Client: The target is translation initiation factor 1 from Marseillevirus LCMAC202, possibly just one domain of it: MNTLNFTAKNPFNPVNIDEDDQKTYKLHLHVQQRNARQRITTLTGLPNTYDFKTLLKDIKKRYCCSGFVADDLKATDNRFNKLLQFTGDQRNSIAKYLVAQKVAEQKDITIHGY

The starting binder is a nanobody: QVQLQESGGGLVQAGGSLRLSCAASGITSDRYNLAWYRQTPGKQRERIAIIGVIGDTEYVDSVKGRFTISRDDAKNTMYLQMNSLIPEDTAVYYCNLILYIDESSEDFWGRGTQVTVSS

In silico complex, binder last:
């Protein structure tokens, strides 16, 4: 009676996956000034096989921004060679979304400053 | 509908300079990467310089410090400034545009421009 076996469901993973076996990602959010009035947010660390179509659509709707998937020129690992870019400083909004949707845990998301 | 046209190639003496241009037409967004490739006979086309959607650049070692890639988004034009040219730089130079559309991308290529560096 010492332990409870608890299985958490993740909408991006099958329901039969144990939480200890669940794959996690190390994600990075950067902001950059594009011009005097425009900032952009870059998200890296998702695998290149991720369902970017669904992710983009949901983020764009929730935060009234635009976005796209591009090649990450700085990537050294071909499995993680994509980035997502969004209009505005969406770092905190996207981090909250990713945790709420169980894409990642807060400890696995790094929010970079200017 | 995207079309790329290179210009500025030609014959130049070793130690000289050339500026290549790549004009893009039919572009409907600024969400693209631009690259220069070159090809010598019998070899595969190689990317030598790339400039990304946020202005970040990468060069192969053989041209680093001598070549500079840039973009002018108001004119939808990319440039390659080629300084300190050597005979080994002789090749056909191609411009490449990767257009990003949501989660997808499309590649576009120019027809190429010959650069010949004489000793």
């Amino acid at each position: 009676m010492n332990t409870l076996n608890f299985t958490a469901k993740n909408p991006f993973n099958p329901v039969n996956i144990d939480e200890d076996d669940q794959k996690t990602y190390k994600l990075h959010l950067h902001v950059q000034q594009r011009n005097a009035r425009q900032r952009i947010t870059t998200l890296t660390g998702l695998p290149n096989t991720y369902d970017f179509k669904t992710l983009l659509k949901d983020i764009k709707k929730r935060y009234c921004c635009s976005g796209f998937v591009a090649d990450d020129l700085k990537a050294t690992d071909n499995r993680f060679n994509k980035l997502l870019q969004f209009t505005g400083d969406q770092r905190n909004s996207i981090a909250k979304y990713l945790v709420a949707q169980k894409v990642a845990e807060q400890k696995d998301i790094t929010i970079h400053g200017y | 509908q995207v079309q790329l046209q290179e210009s500025g190639g030609g014959l130049v003496q070793a130690g000289g300079s050339l500026r290549l241009s790549c004009a893009a037409s039919g572009i409907t967004s600024d969400r693209y990467n631009l690259a220069w490739y070159r090809q010598t006979p019998g070899k595969q086309r190689e990317r030598i310089a790339i400039i990304g959607v946020i202005g970040d650049t990468e060069y192969v070692d053989s041209v680093k410090g001598r070549f500079t890639i840039s973009r002018d988004d108001a004119k939808n034009t990319m440039y390659l400034q080629m300084n300190s040219l050597i005979p080994e730089d002789t090749a056909v130079y191609y411009c490449n545009l990767i257009l990003y559309i949501d989660e997808s991308s499309e590649d576009f290529w120019g027809r190429g421009t010959q650069v010949t560096v004489s000793s």

Where do they meet?

Consultant: On a face made of target strands, including Phe68 to Asp71, flanked by a helix bearing Lys53 and Lys60 and a loop bearing Leu73 and Lys74. The nanobody's CDR1 reaches target Arg34 and Phe68, CDR2 meets Gln32, Phe68 and Leu73, and CDR3 lies against the Phe68 strand and the helix. Numbering runs sequentially along each chain, without an antibody scheme. All structures and binding effects here are predictions, not measurements, and may be mistaken.

Client: What does G52M do, in the binder's CDR2?

Consultant: It is predicted to impair binding severely. Gly52 only grazes target Leu73, and with methionine the nanobody has no reliable pose. There may be little room for a side chain here. The starting design remains the incumbent, the best so far.

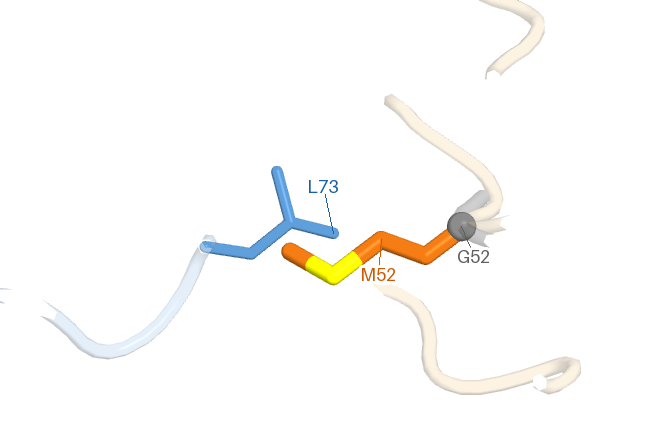
G52M overlaid on the incumbent's pose near target Leu73, with the old side chain gray, the new one orange and target residues blue. Throughout, dashed lines are the polar contacts of just the one model drawn; the text goes by what most predictions agree on, which may be fewer bonds.

Client: And V53M/D102S, across CDR2 and CDR3?

Consultant: The pair is predicted to impair binding greatly, leaving no convincing pose. Binder Val53 normally rests on target Phe68, while Asp102 makes a salt bridge to target Lys60 and a backbone hydrogen bond to Val69. Methionine is longer and serine lacks the charge, so either could be responsible.

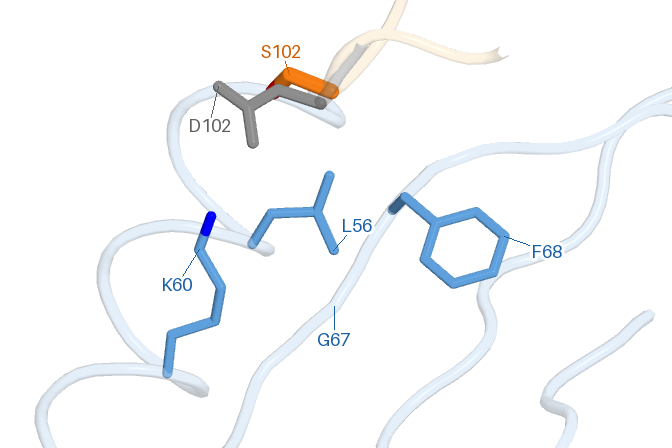
D102S with target Leu56, Lys60, Gly67 and Phe68.

Client: What about Y100L/D102P, both in CDR3?

Consultant: This mutant is predicted to impair binding heavily, and its placement is uncertain. Binder Tyr100 lies against target Phe68, Ala70 and Asp71, hydrogen-bonding to Asp71's side chain and backbone. Leucine has no hydroxyl, and proline lacks both Asp102's charge and its backbone NH. Their effects cannot be separated.

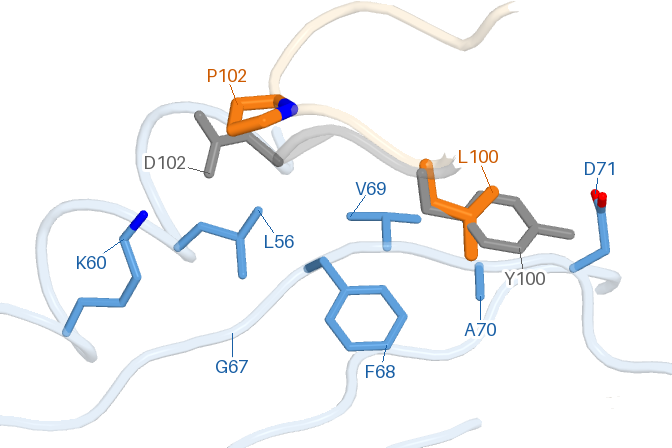
Y100L/D102P overlaid on the incumbent's pose, with target Lys60 and Phe68 to Asp71.

Client: How does N33L fare in CDR1?

Consultant: It is predicted to impair binding. Leucine settles against target Leu73, which Asn33 hardly reaches, and binder Asp56 gains contact there too. But binder Tyr100 stops packing against target Asp71, and Glu103 leaves target Phe52. The local gain may come at CDR3's expense.

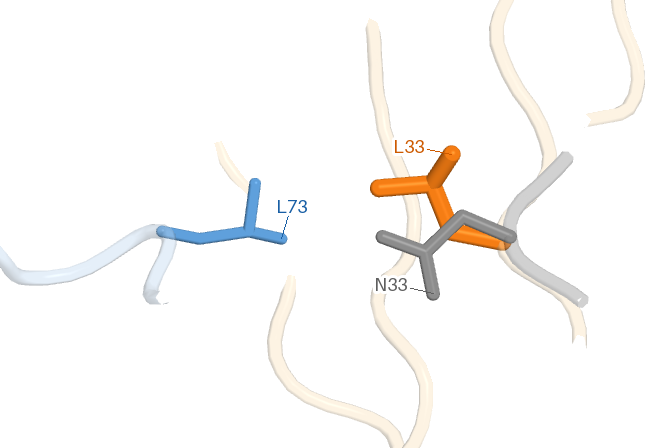
N33L beside target Leu73.

Client: Suppose we take V53E, in CDR2.

Consultant: That is predicted to impair binding sharply, with no dependable pose. Valine gives target Phe68 a compact nonpolar partner. Glutamate is longer and charged, and probably fits poorly against that ring.

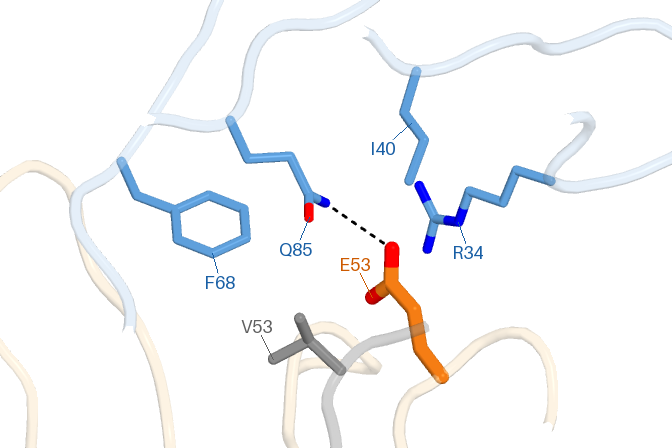
V53E among target Arg34, Ile40, Phe68 and Gln85.

Client: What happens with S104V, in CDR3?

Consultant: Predicted binding is essentially unchanged. Ser104 just brushes target Val69, and valine makes no lasting contact, so the position seems peripheral. The incumbent stays.

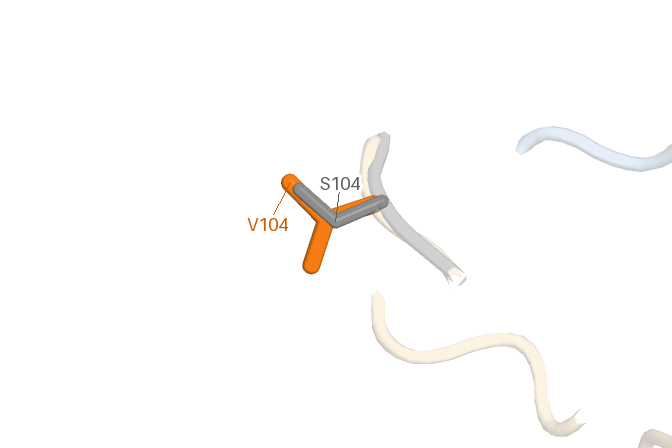
S104V, with no target residue near enough to be drawn.

Client: And Y100S, in the same loop?

Consultant: It is predicted to impair binding drastically, and no clear pose emerges. Serine keeps a hydroxyl, but is presumably too short to reach target Asp71 or cover Phe68 and Ala70 as the tyrosine does.

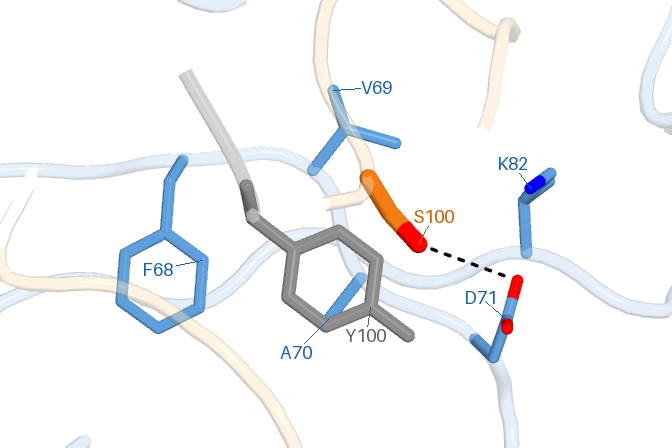
Y100S with target Phe68 to Asp71 and Lys82.

Client: What does D56E do in CDR2?

Consultant: It is predicted to improve binding. Aspartate scarcely meets target Leu73, whereas glutamate sits against it, plausibly because its extra methylene adds reach at the same charge. Elsewhere, binder Asp73 gains a salt bridge to target Arg34, while binder Glu103 loses target Phe52. This mutant becomes the incumbent, carrying D56E forward.

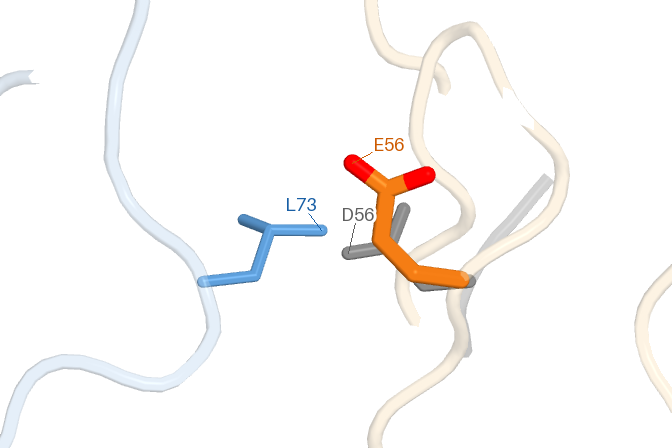
D56E beside target Leu73.

Client: How about I50F/E103V, in CDR2 and CDR3?

Consultant: Together they are predicted to impair binding severely, with no trustworthy pose. In the incumbent, binder Ile50 touches target Leu73 and Glu103 lies along target Lys53. Phenylalanine may crowd the first spot, or branched valine may suit the second poorly.

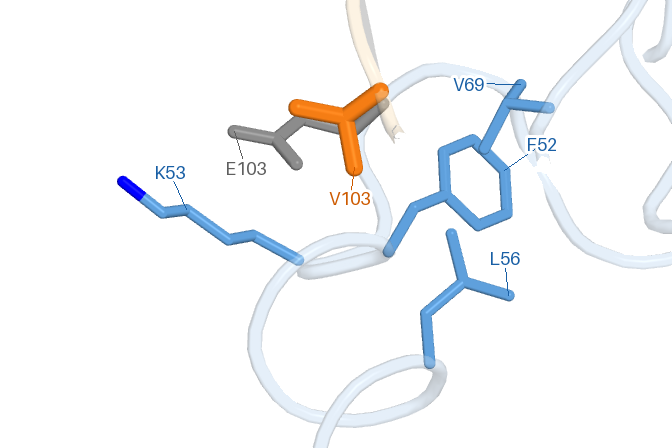
E103V with target Phe52, Lys53, Leu56 and Val69.

Client: And E56D/E103A, in those same loops?

Consultant: This combination is predicted to impair binding greatly, leaving the pose unresolved. It restores the aspartate that hardly reached target Leu73 and trims the side chain lying on target Lys53. Weakening two separate contacts at once may be too much.

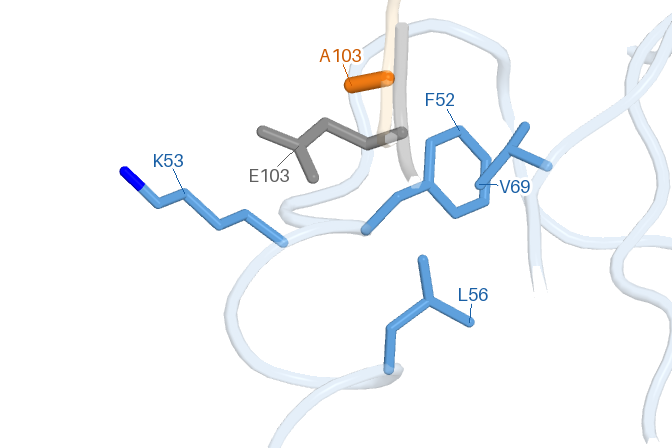
E103A overlaid on the incumbent's pose, with target Phe52, Lys53, Leu56 and Val69.

Client: What comes of R31N/E58V, in CDR1 and CDR2?

Consultant: The pair is predicted to improve binding. Binder Arg31 hydrogen-bonds to target Ser66 and the Gly67 backbone; asparagine bonds to target Arg34 instead, keeping contact with Phe68. Binder Glu58 gives up a salt bridge to target Lys74, and valine nestles against Leu73. The backbone of binder Thr57 gains a hydrogen bond to Lys74, while binder Asp73 loses its bridge to Arg34.

Removing a positive charge near Arg34 could help, as could nonpolar cover for Leu73, but neither substitution can take the credit alone. Both join D56E in the new incumbent.

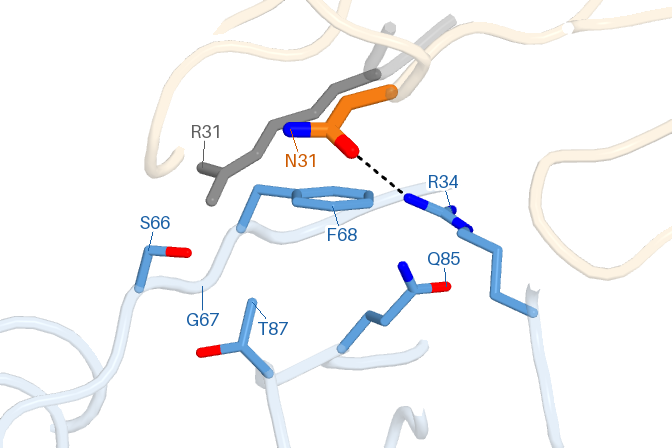
R31N with target Arg34, Ser66, Gly67 and Phe68.

Client: What does Y100A do in CDR3?

Consultant: It is predicted to impair binding heavily, and the nanobody finds no settled position. A methyl group can supply neither the ring's surface against target Phe68 and Ala70 nor the hydrogen bonds to Asp71.

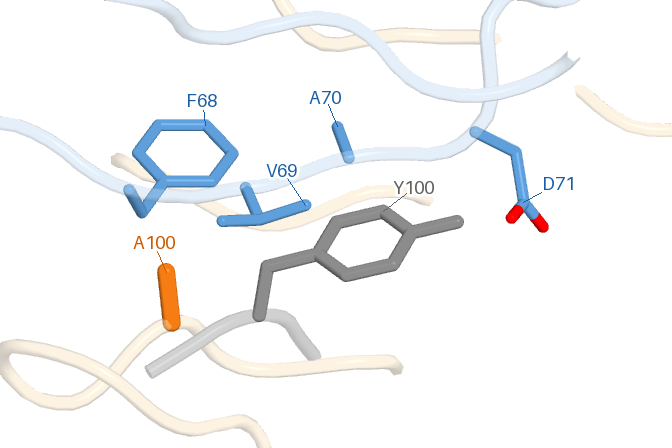
Y100A facing target Phe68 to Asp71.

Client: And D30Y, in CDR1?

Consultant: Binding is predicted to stay about the same. Binder Asp30 began with a salt bridge to target Arg34, but in the incumbent it makes only glancing contact. Tyrosine leans on Arg34, and binder Asp73 regains its bridge there, without evident benefit. The substitution is not kept.

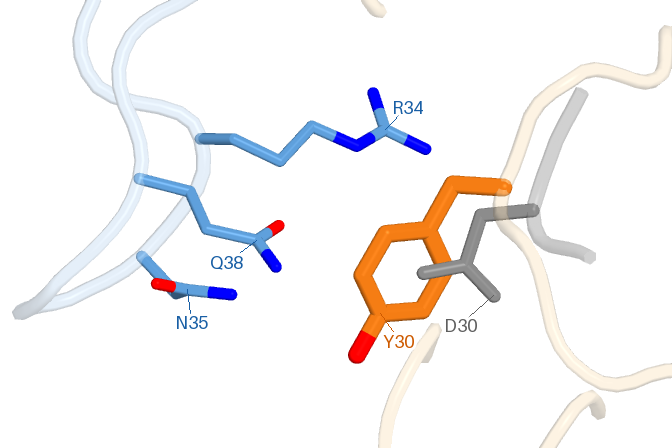
D30Y near target Arg34, Asn35 and Gln38.

Client: How does V53Y/E56Q fare, both in CDR2?

Consultant: It is predicted to impair binding substantially. Tyrosine keeps valine's contact with target Phe68, adds Ile40 and Gln85, and hydrogen-bonds to Gln85. Glutamine retains target Leu73 but loses Lys74, which binder Glu56 also touches in the incumbent. The ring's bulk or the lost negative charge could be at fault; the added contacts do not explain the result.

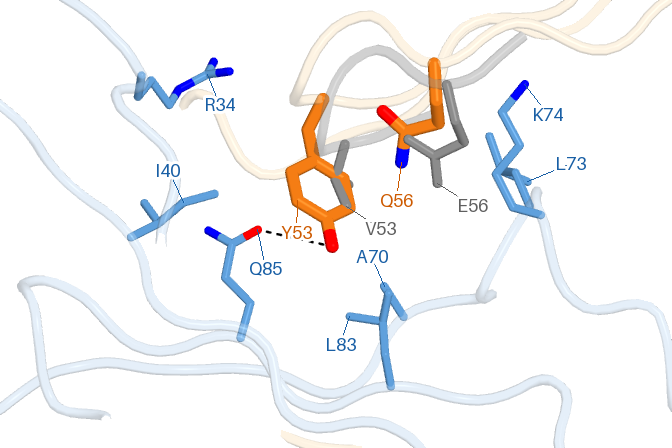
V53Y/E56Q with target Ile40, Leu73, Lys74 and Gln85.

Client: What about Y100M, in CDR3?

Consultant: It is predicted to impair binding sharply, again without a credible pose. Methionine is sizeable and nonpolar, but has no flat ring for target Phe68 and no hydroxyl for Asp71. Alongside the leucine, serine and alanine mutants, this suggests the site needs both features.

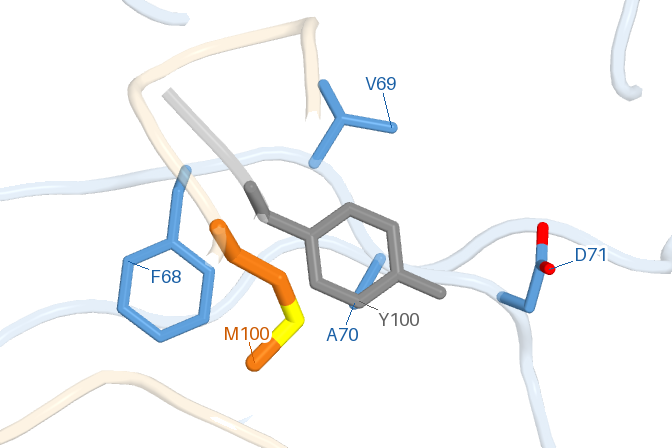
Y100M facing target Phe68 to Asp71.

Client: And E103A/D107N, also in CDR3?

Consultant: They are predicted to leave binding much as it is. Alanine still touches target Lys53, binder position 107 has no regular target contact either way, and Tyr100 regains packing against target Asp71. Glu103's charge thus seems dispensable here. The earlier loss with E103A may reflect its partner E56D or the different background. The incumbent stands.

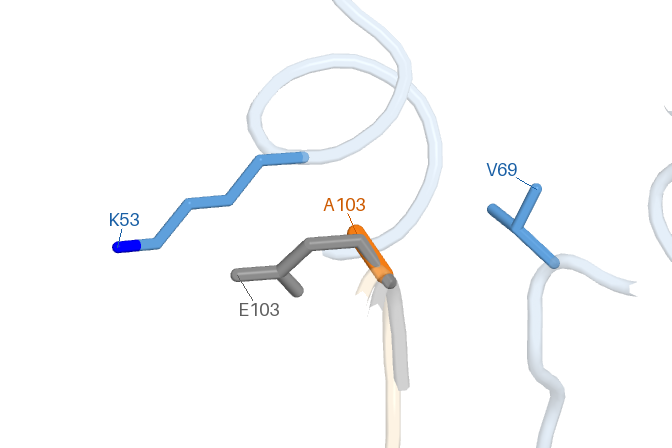
E103A with target Lys53 and Val69.

Client: What does G52R do in CDR2?

Consultant: It is predicted to impair binding severely. Arginine presses on target Leu73, which glycine only skims, and hydrogen-bonds to Gln85, but binder Thr57 loses its backbone bond to target Lys74. As with methionine, a long side chain here probably disturbs how CDR2 sits.

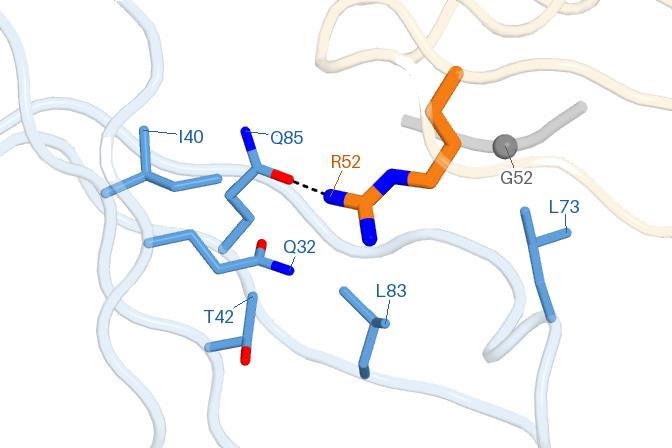
G52R with target Gln32, Ile40, Leu73 and Gln85.

Client: Which design comes out best overall?

Consultant: The incumbent, R31N/D56E/E58V. It is predicted to improve binding greatly over the start, though its modelled interface is only moderately certain.

Its sequence is: QVQLQESGGGLVQAGGSLRLSCAASGITSDNYNLAWYRQTPGKQRERIAIIGVIGETVYVDSVKGRFTISRDDAKNTMYLQMNSLIPEDTAVYYCNLILYIDESSEDFWGRGTQVTVSS

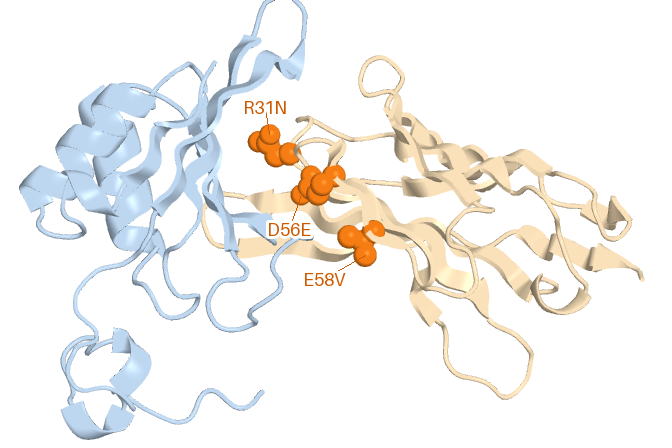
The final complex, with the target pale blue, the binder pale orange and the R31N/D56E/E58V side chains as orange spheres.

Client: So what does this target want from a binder?

Consultant: The predictions favor a tyrosine at binder position 100, covering target Phe68 and Ala70 and hydrogen-bonding to Asp71. Beside it, Asp102 pairs with target Lys60 and the Val69 backbone, though it is never changed alone. Compact, nonpolar binder Val53 suits target Phe68, and binder Ile54 holds Gln32.

Around target Leu73, they favor binder Ile50, Val58 and the longer acid Glu56, with Thr57's backbone bonded to target Lys74. Neutral, polar binder Asn31 links target Arg34 and Phe68, although its benefit is seen only together with Val58. Binder positions 30, 104 and 107 look tolerant, and 103 accepts alanine in the final background.

They argue against replacing binder Tyr100, putting long side chains at Gly52, placing leucine at 33, or giving 53 an acid and perhaps extra bulk. Added contacts do not suffice: several mutants touch more of the target locally yet are predicted to bind worse.